Stepwise changes to a nanobody against an HMA domain-containing protein

The target was an HMA domain-containing protein from Gammaproteobacteria, with this sequence: MSNHVVDVTIHLDETLVAHSREGIEDRLRDLEGVVSATSRDHTPHLVLVGYDPEVINSRTILDTVTTTGVHAELVGM

The starting nanobody, numbered sequentially along its chain, was: QVKLEESGGGSVQTGGSLRLTCAASGRTSSTSNYGWFRQAPGKEREFVSGIQLEFGIEGYADSVKGRFTISRDNAKNTVDLQMNSLKPEDTAIYYCAASISRKFIRSEGDVDYWGQGTQVTVSS

Structure prediction before any mutation:
């Protein structure tokens, strides 16, 4: 069983307030395999997500964000 | 099928506040994204704020973030824009916008229904 955590950055096209980003981050944290999801108020277009690639993939993570109606894309690391 | 009517515009001094209201009527069950745009004299109409009703996602143009708040009044079926700390640069005709798409409104091309607009004038 892997404890290796990888990061991916999600770019949000819209400028969202902190409360709205927190809602997205909470949805991401609820996914099995996601270890962390955070954004910073002074860079509100970037959400950094840590996950276990043996459990979940970056496409599922991105889909969780875009299901809310927000336009978003992966930024590779 | 959806009619949008803005109200609450007017004149205020710099630093003042106004609350705009957009009343939606008709087949409003088909519109899940609302927003506000504005057009200043000699400029193109620009996005101000949007709200996705199902998930409560709120977005703002950088120029108004921290000063303007978009909200939904479920009882009145309105989408409101609270404008605080107003500046002369906020002077414009403000338009309510709605979309039948589930995607967040980003530009005029995303809009299916427009209101007629309400004038906001901020004096020095």
């Amino acid at each position: 069983m892997s404890n290796h955590v990888v990061d991916v950055t999600i770019h949000l096209d819209e400028t969202l307030v902190a409360h709205s980003r927190e809602g997205i981050e909470d949805r991401l944290r609820d996914l099995e395999g996601v270890v962390s999801a955070t954004s910073r108020d002074h860079t509100p277009h970037l959400v950094l997500v840590g996950y276990d690639p043996e459990v979940i993939n970056s496409r599922t993570i991105l889909d969780t964000v875009t299901t809310t109606g927000v336009h978003a894309e992966l930024v590779g690391m | 099928q959806v009619k949008l009517e803005e109200s609450g515009g007017g004149s205020v001094q710099t630093g003042g506040s106004l609350r705009l209201t957009c009343a939606a009527s008709g087949r409003t069950s088909s519109t899940s994204n609302y927003g506000w745009f504005r057009q200043a004299p000699g400029k193109e109409r620009e996005f101000v704020s949007g709200i996705q009703l199902e998930f409560g996602i709120e977005g703002y143009a950088d120029s108004v973030k921290g000063r303007f708040t978009i909200s939904r009044d479920n009882a009145k079926n309105t989408v409101d824009l609270q404008m605080n700390s107003l500046k002369p640069e906020d002077t414009a005709i403000y338009y309510c916008a709605a979309s039948i798409s589930r995607k967040f409104i980003r530009s005029e091309g995303d809009v299916d229904y427009w209101g007629q607009g309400t004038q906001v004038t901020v004096s020095s």

All structures and binding outcomes here were predicted by computer, and none was measured.

The first mutant combined F55Y in the binder's CDR2 with R106V in its CDR3. F55 had rested against the target's R27 and T68, while R106 had formed a salt bridge with the target's D13 and lain against its H71. The pair was predicted to be deleterious, and the starting design remained the running best. The mutant could not be placed reliably on the target, so its contacts were unknown. Removing a charge pair seemed more disruptive than adding a hydroxyl to a ring, but this mutant could not separate the two.

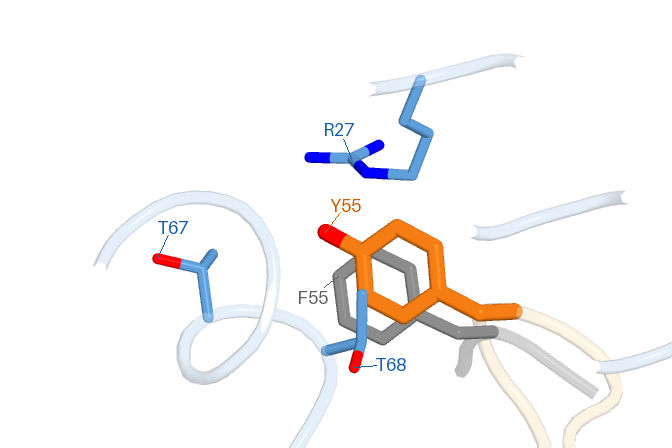
F55Y beside the target's R27, T67 and T68, with the old side chain in gray, the new one in orange and target residues in blue. The close-ups each come from a single predicted structure, whose polar contacts are dashed; the text follows the consensus of the predictions, so the two can differ.

The next mutant carried I57Y and R106H. In CDR2, I57 had nestled against the target's L16, S20 and I24, and R106 had met its D13 and H71. This combination ranked far worse and was dropped. Its position on the target was uncertain. Tyrosine may have been too bulky for the isoleucine site, and histidine, shorter than arginine and mostly uncharged, may have been a poor partner for aspartate.

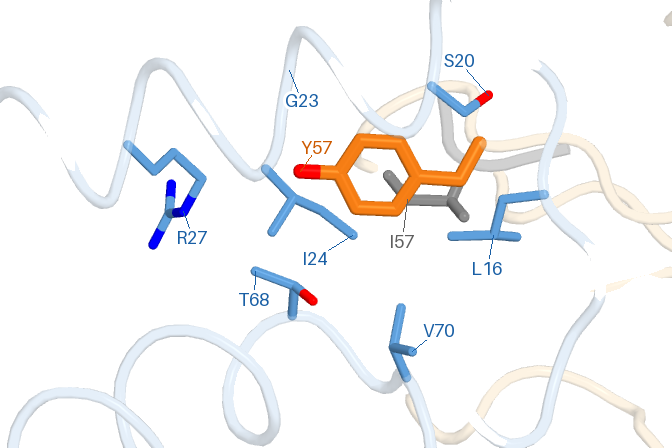
I57Y among target residues including L16, S20, I24 and V70.

R106V was then tried alone, replacing the arginine that paired with the target's D13 and touched its H71. The mutant was expected to be a much weaker binder and was not kept. No dependable binding arrangement emerged. Valine has neither arginine's reach nor its positive charge, both of which plausibly mattered beside the target's acidic D13 and E14. This replacement could have accounted for the first mutant's decline by itself.

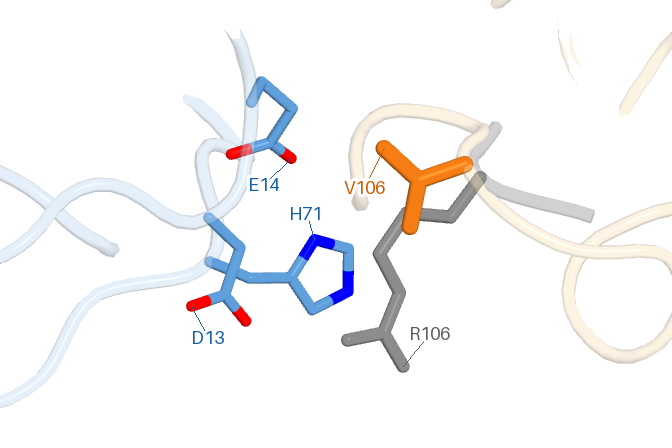
R106V with the target's D13, E14 and H71.

I57S and F104D came next. I57 had contacted the target's L16, S20 and I24. F104, in CDR3, had leaned on the target's E14 and shared a backbone hydrogen bond with its G69. The mutant came out behind in the prediction and was set aside, with its placement unresolved. Both replacements removed hydrophobic surface, and the aspartate may also have been repelled by E14, but their separate effects were unknown.

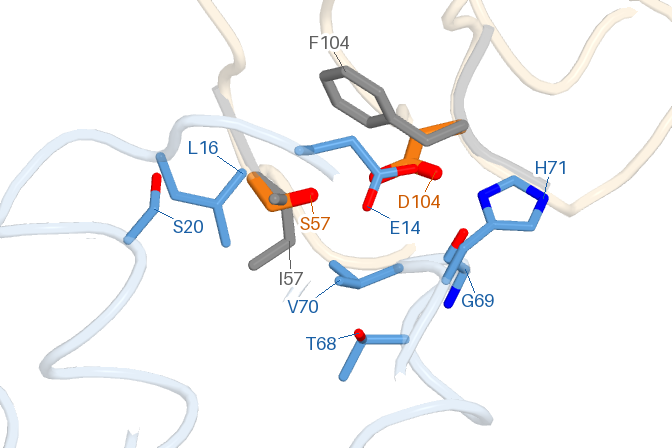
F104D and I57S laid onto the earlier design's pose, near target residues including E14, L16, S20 and G69.

Another mutant changed two CDR2 residues, with F55S and I57K. The phenylalanine had covered the target's R27 and T68, and the isoleucine its L16, S20 and I24. Together the replacements were predicted to be very harmful, so the running best stood. The model could not settle how the chains met. Serine would have left much of the ring's space empty, and lysine would have brought a charge against nonpolar side chains; either could have contributed.

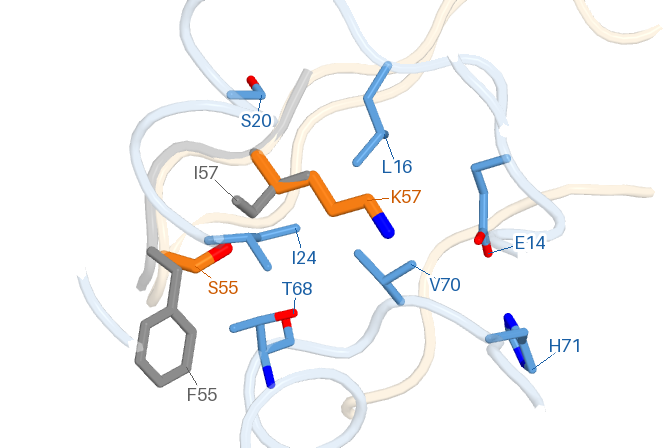
I57K and F55S laid onto the earlier design's pose, near target residues including L16, S20, I24 and T68.

K103S shortened a CDR3 lysine that had lain against the target's H71. It was predicted to be neutral and was not carried forward. The serine only grazed the target's G69 and H71. Elsewhere, the binder's K65 was no longer close to the like charge of the target's R21. The lysine contact at 103 probably contributed little, although relief of that repulsion could have masked a small loss.

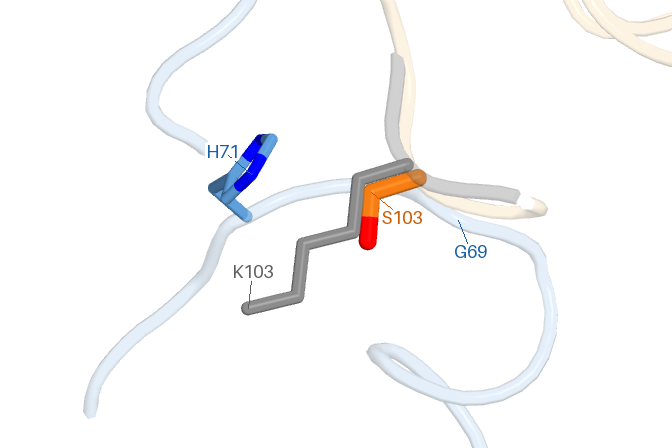
K103S with the target's G69 and H71.

R106H was next tested singly, again at the arginine that engaged the target's D13 and H71. It ranked worse than the running best and was discarded. Its contacts could not be established with confidence. Histidine can form hydrogen bonds, but the result suggested that polarity alone was no substitute for a long, positively charged side chain.

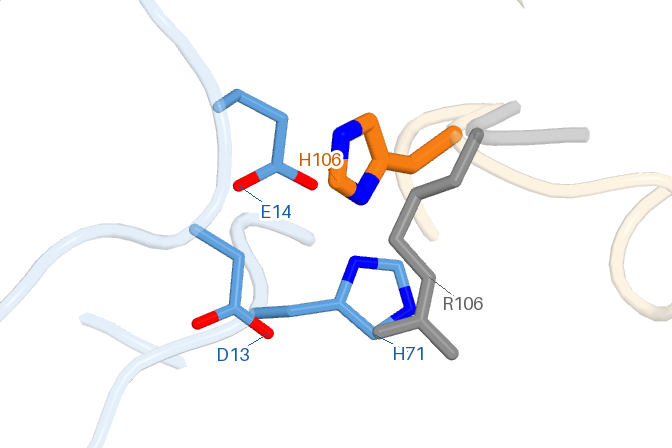
R106H with the target's D13, E14 and H71.

F55Y was then paired with K103R. F55 had sat against the target's R27 and T68, and K103 against its H71. The mutant came out about level in the prediction, and neither replacement was adopted at this point. Y55 retained the ring's contacts and also reached the target's T67, while R103 stayed against H71 and hydrogen-bonded to the target's T66 backbone. Both replacements preserved the character of the original side chains, which probably explained why they were tolerated. The added contacts brought no evident gain.

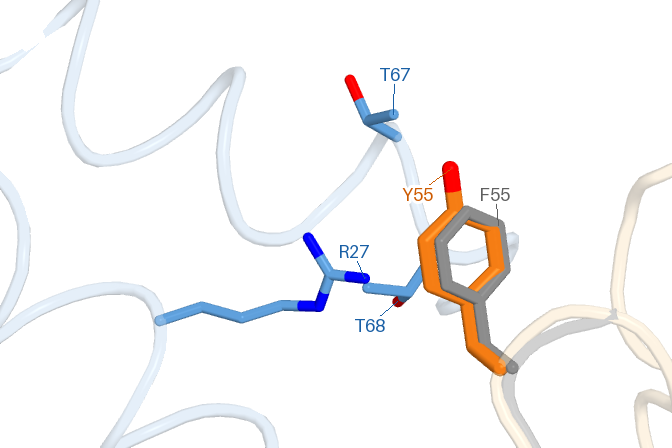
F55Y with the target's R27, T67 and T68.

I57T altered only the isoleucine that touched the target's L16, S20 and I24. The mutant was expected to be a far weaker binder and was left behind. It had no reliable modelled position. Threonine branches as isoleucine does, but is smaller and carries a hydroxyl, so this site appeared to need nonpolar bulk as well as a branched shape.

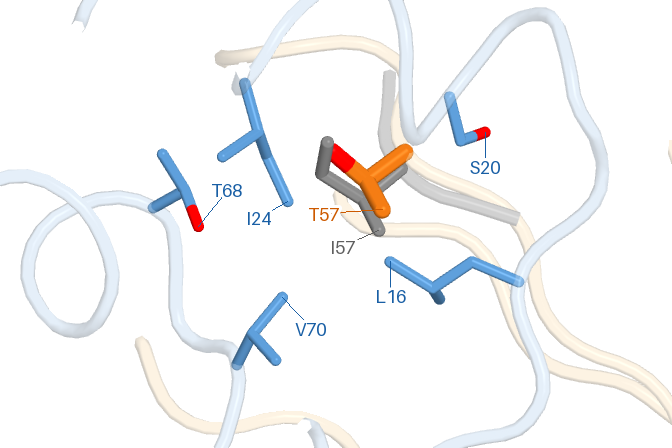
I57T among the target's L16, S20, I24, T68 and V70.

With R106I, isoleucine took the place of the arginine that met the target's D13 and H71. The prediction put this mutant well behind, and the running best was unchanged. How it would sit on the target remained unclear. Isoleucine offered more hydrocarbon than valine yet fared similarly, suggesting that extra nonpolar surface could not make up for arginine's charge and length.

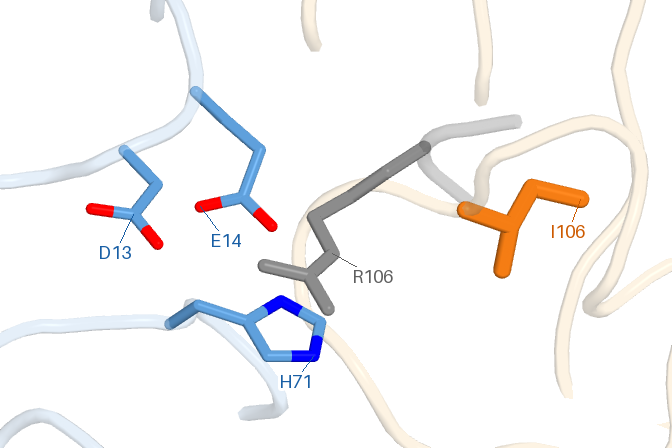
R106I laid onto the earlier design's pose, with the target's D13, E14 and H71.

The following mutant joined K103R to R106S. Both original residues had touched the target's H71, and R106 had also bridged to its D13. This pair was predicted to be deleterious and was not retained. No trustworthy complex was obtained. Since K103R had been tolerated alongside F55Y, R106S was the likelier cause, and an arginine at 103 apparently could not stand in for the one at 106.

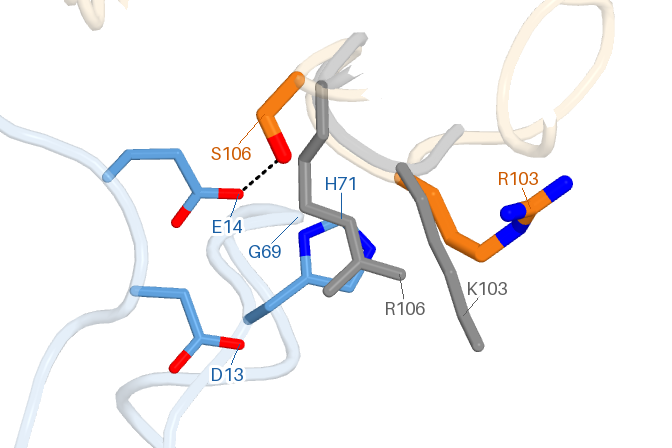
R106S and K103R with the target's D13, E14, G69 and H71.

F55Y was also combined with R102S in CDR3. F55 had contacted the target's R27 and T68, whereas R102 had only brushed its T67 and G69. This mutant was expected to be a stronger binder and became the running best, carrying both replacements forward. Y55 lay against the same residues as the phenylalanine, and S102 made only slight contact with G69. These contacts did not explain the gain. Removing a long, little-used side chain may have helped, but neither replacement was tested alone.

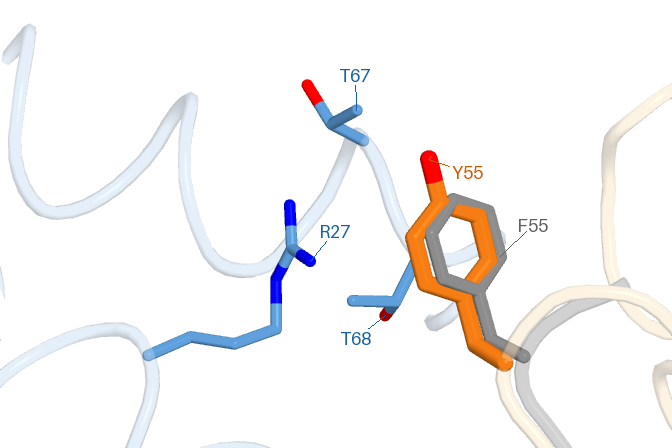
F55Y beside the target's R27, T67 and T68.

On this background, I57H replaced the isoleucine seated against the target's L16, S20 and I24. It ranked far worse than the running best, so isoleucine stayed. The mutant's orientation on the target was left in doubt. A flat, polar ring probably matched this largely nonpolar site poorly, consistent with the declines seen whenever position 57 had been changed.

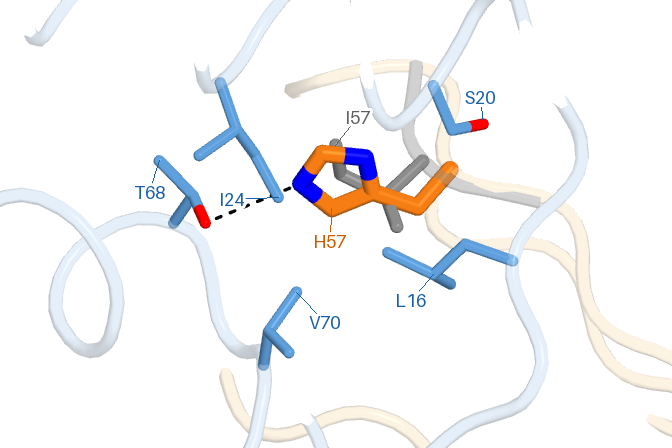
I57H among the target's L16, S20, I24, T68 and V70.

G56D in CDR2 was tried together with S107Y in CDR3. G56 had only skimmed the target's S20, and S107 had made no consistent target contact. The pair was predicted to be beneficial, and both replacements entered the running best. D56 hydrogen-bonded to the target's H19 and, through its backbone, to S20. Y107 hydrogen-bonded to the target's D13 and rested against both D13 and H71.

Neighboring contacts shifted too. The binder's Q52 gained a hydrogen bond to the target's T68 backbone, I57 traded the target's S20 for V70, and R106 traded the target's H71 for E14. The binder's K103 lost a hydrogen bond to the target's T66 backbone. Giving two underused positions side chains able to reach polar partners probably drove the gain, though the credit could not be divided.

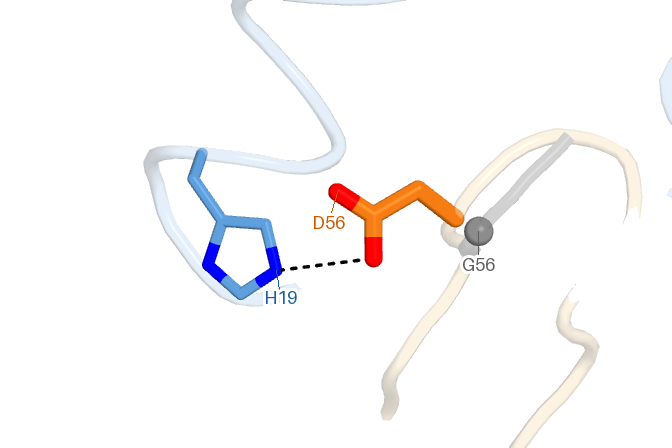
G56D with the target's H19.

G59S then added a small side chain to a CDR2 glycine that had lightly touched the target's T15 and L16. The mutant came out ahead in the prediction and became the running best. S59 hydrogen-bonded to the target's T15 backbone, while the binder's I57 lost contact with the target's L16 and its K65 with the target's T15. The new bond probably reinforced the adjacent backbone pairing, which joined the binder's E58 and Y60 to the target's V17 and T15, respectively.

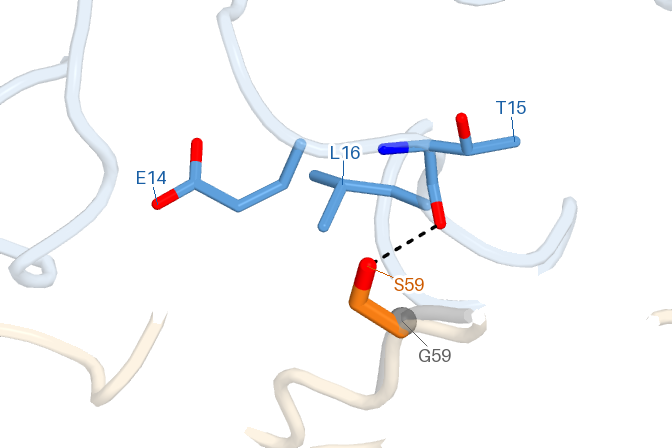
G59S with the target's E14, T15 and L16.

K103R and R106V were applied together to that design. By then, K103 was making only glancing contact with the target's G69 and H71, and R106 lay against the target's E14. The mutant was predicted to be a much weaker binder and was not adopted. Its binding arrangement was uncertain. The earlier results pointed to R106V as the likelier cause. Even without a clear salt bridge to D13, arginine may have been needed for its reach and charge near this acidic loop.

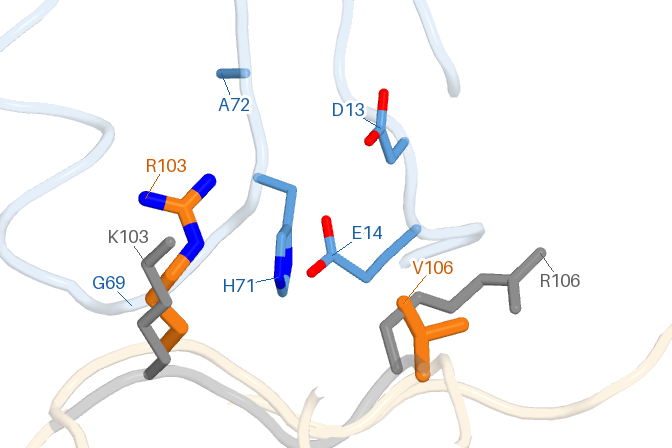
R106V and K103R with the target's D13, E14, G69, H71 and A72.

The best design overall carried F55Y, G56D, G59S, R102S and S107Y. It ranked far better than the start, and its interface was predicted with confidence. Its sequence was: QVKLEESGGGSVQTGGSLRLTCAASGRTSSTSNYGWFRQAPGKEREFVSGIQLEYDIESYADSVKGRFTISRDNAKNTVDLQMNSLKPEDTAIYYCAASISSKFIRYEGDVDYWGQGTQVTVSS

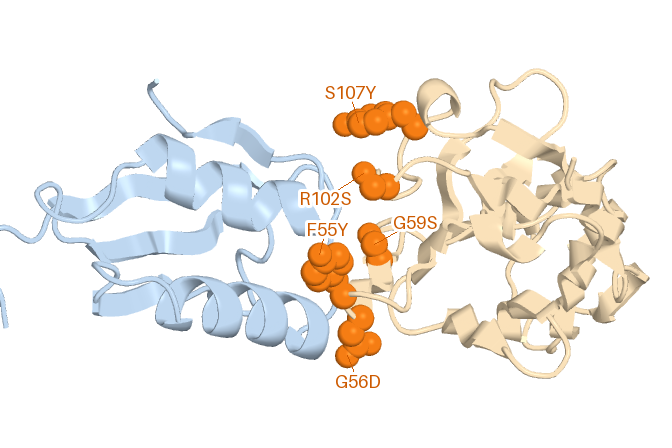
The whole final complex, with the target in pale blue, the binder in pale orange and side chains that differ from the start as orange spheres.

For this target, the predictions favored a binder that used CDR2 and the adjoining framework to grip the loop at T15 to V17 and the nearby helices. That meant an aromatic ring at binder position 55 against the target's R27, T67 and T68, and nonpolar isoleucine at 57, finally against the target's V70. The binder's E58 and Y60 supplied backbone pairing, supported by a small hydrogen-bonding serine at 59 and by D62, both bonded to the target's T15. In CDR3, the predictions favored keeping F104 and the long, positive R106 beside the target's E14. They also favored, as a pair, aspartate at 56 for the target's H19 and tyrosine at 107 for its D13 and H71. The binder's Q52 and D110 added hydrogen bonds to the target's T68 backbone and H71, respectively, while positions 102 and 103 tolerated serine. The changes to avoid, according to the predictions, were polar or charged side chains at 57, shorter or uncharged ones at 106 and, less certainly, removal of the rings at 55 and 104.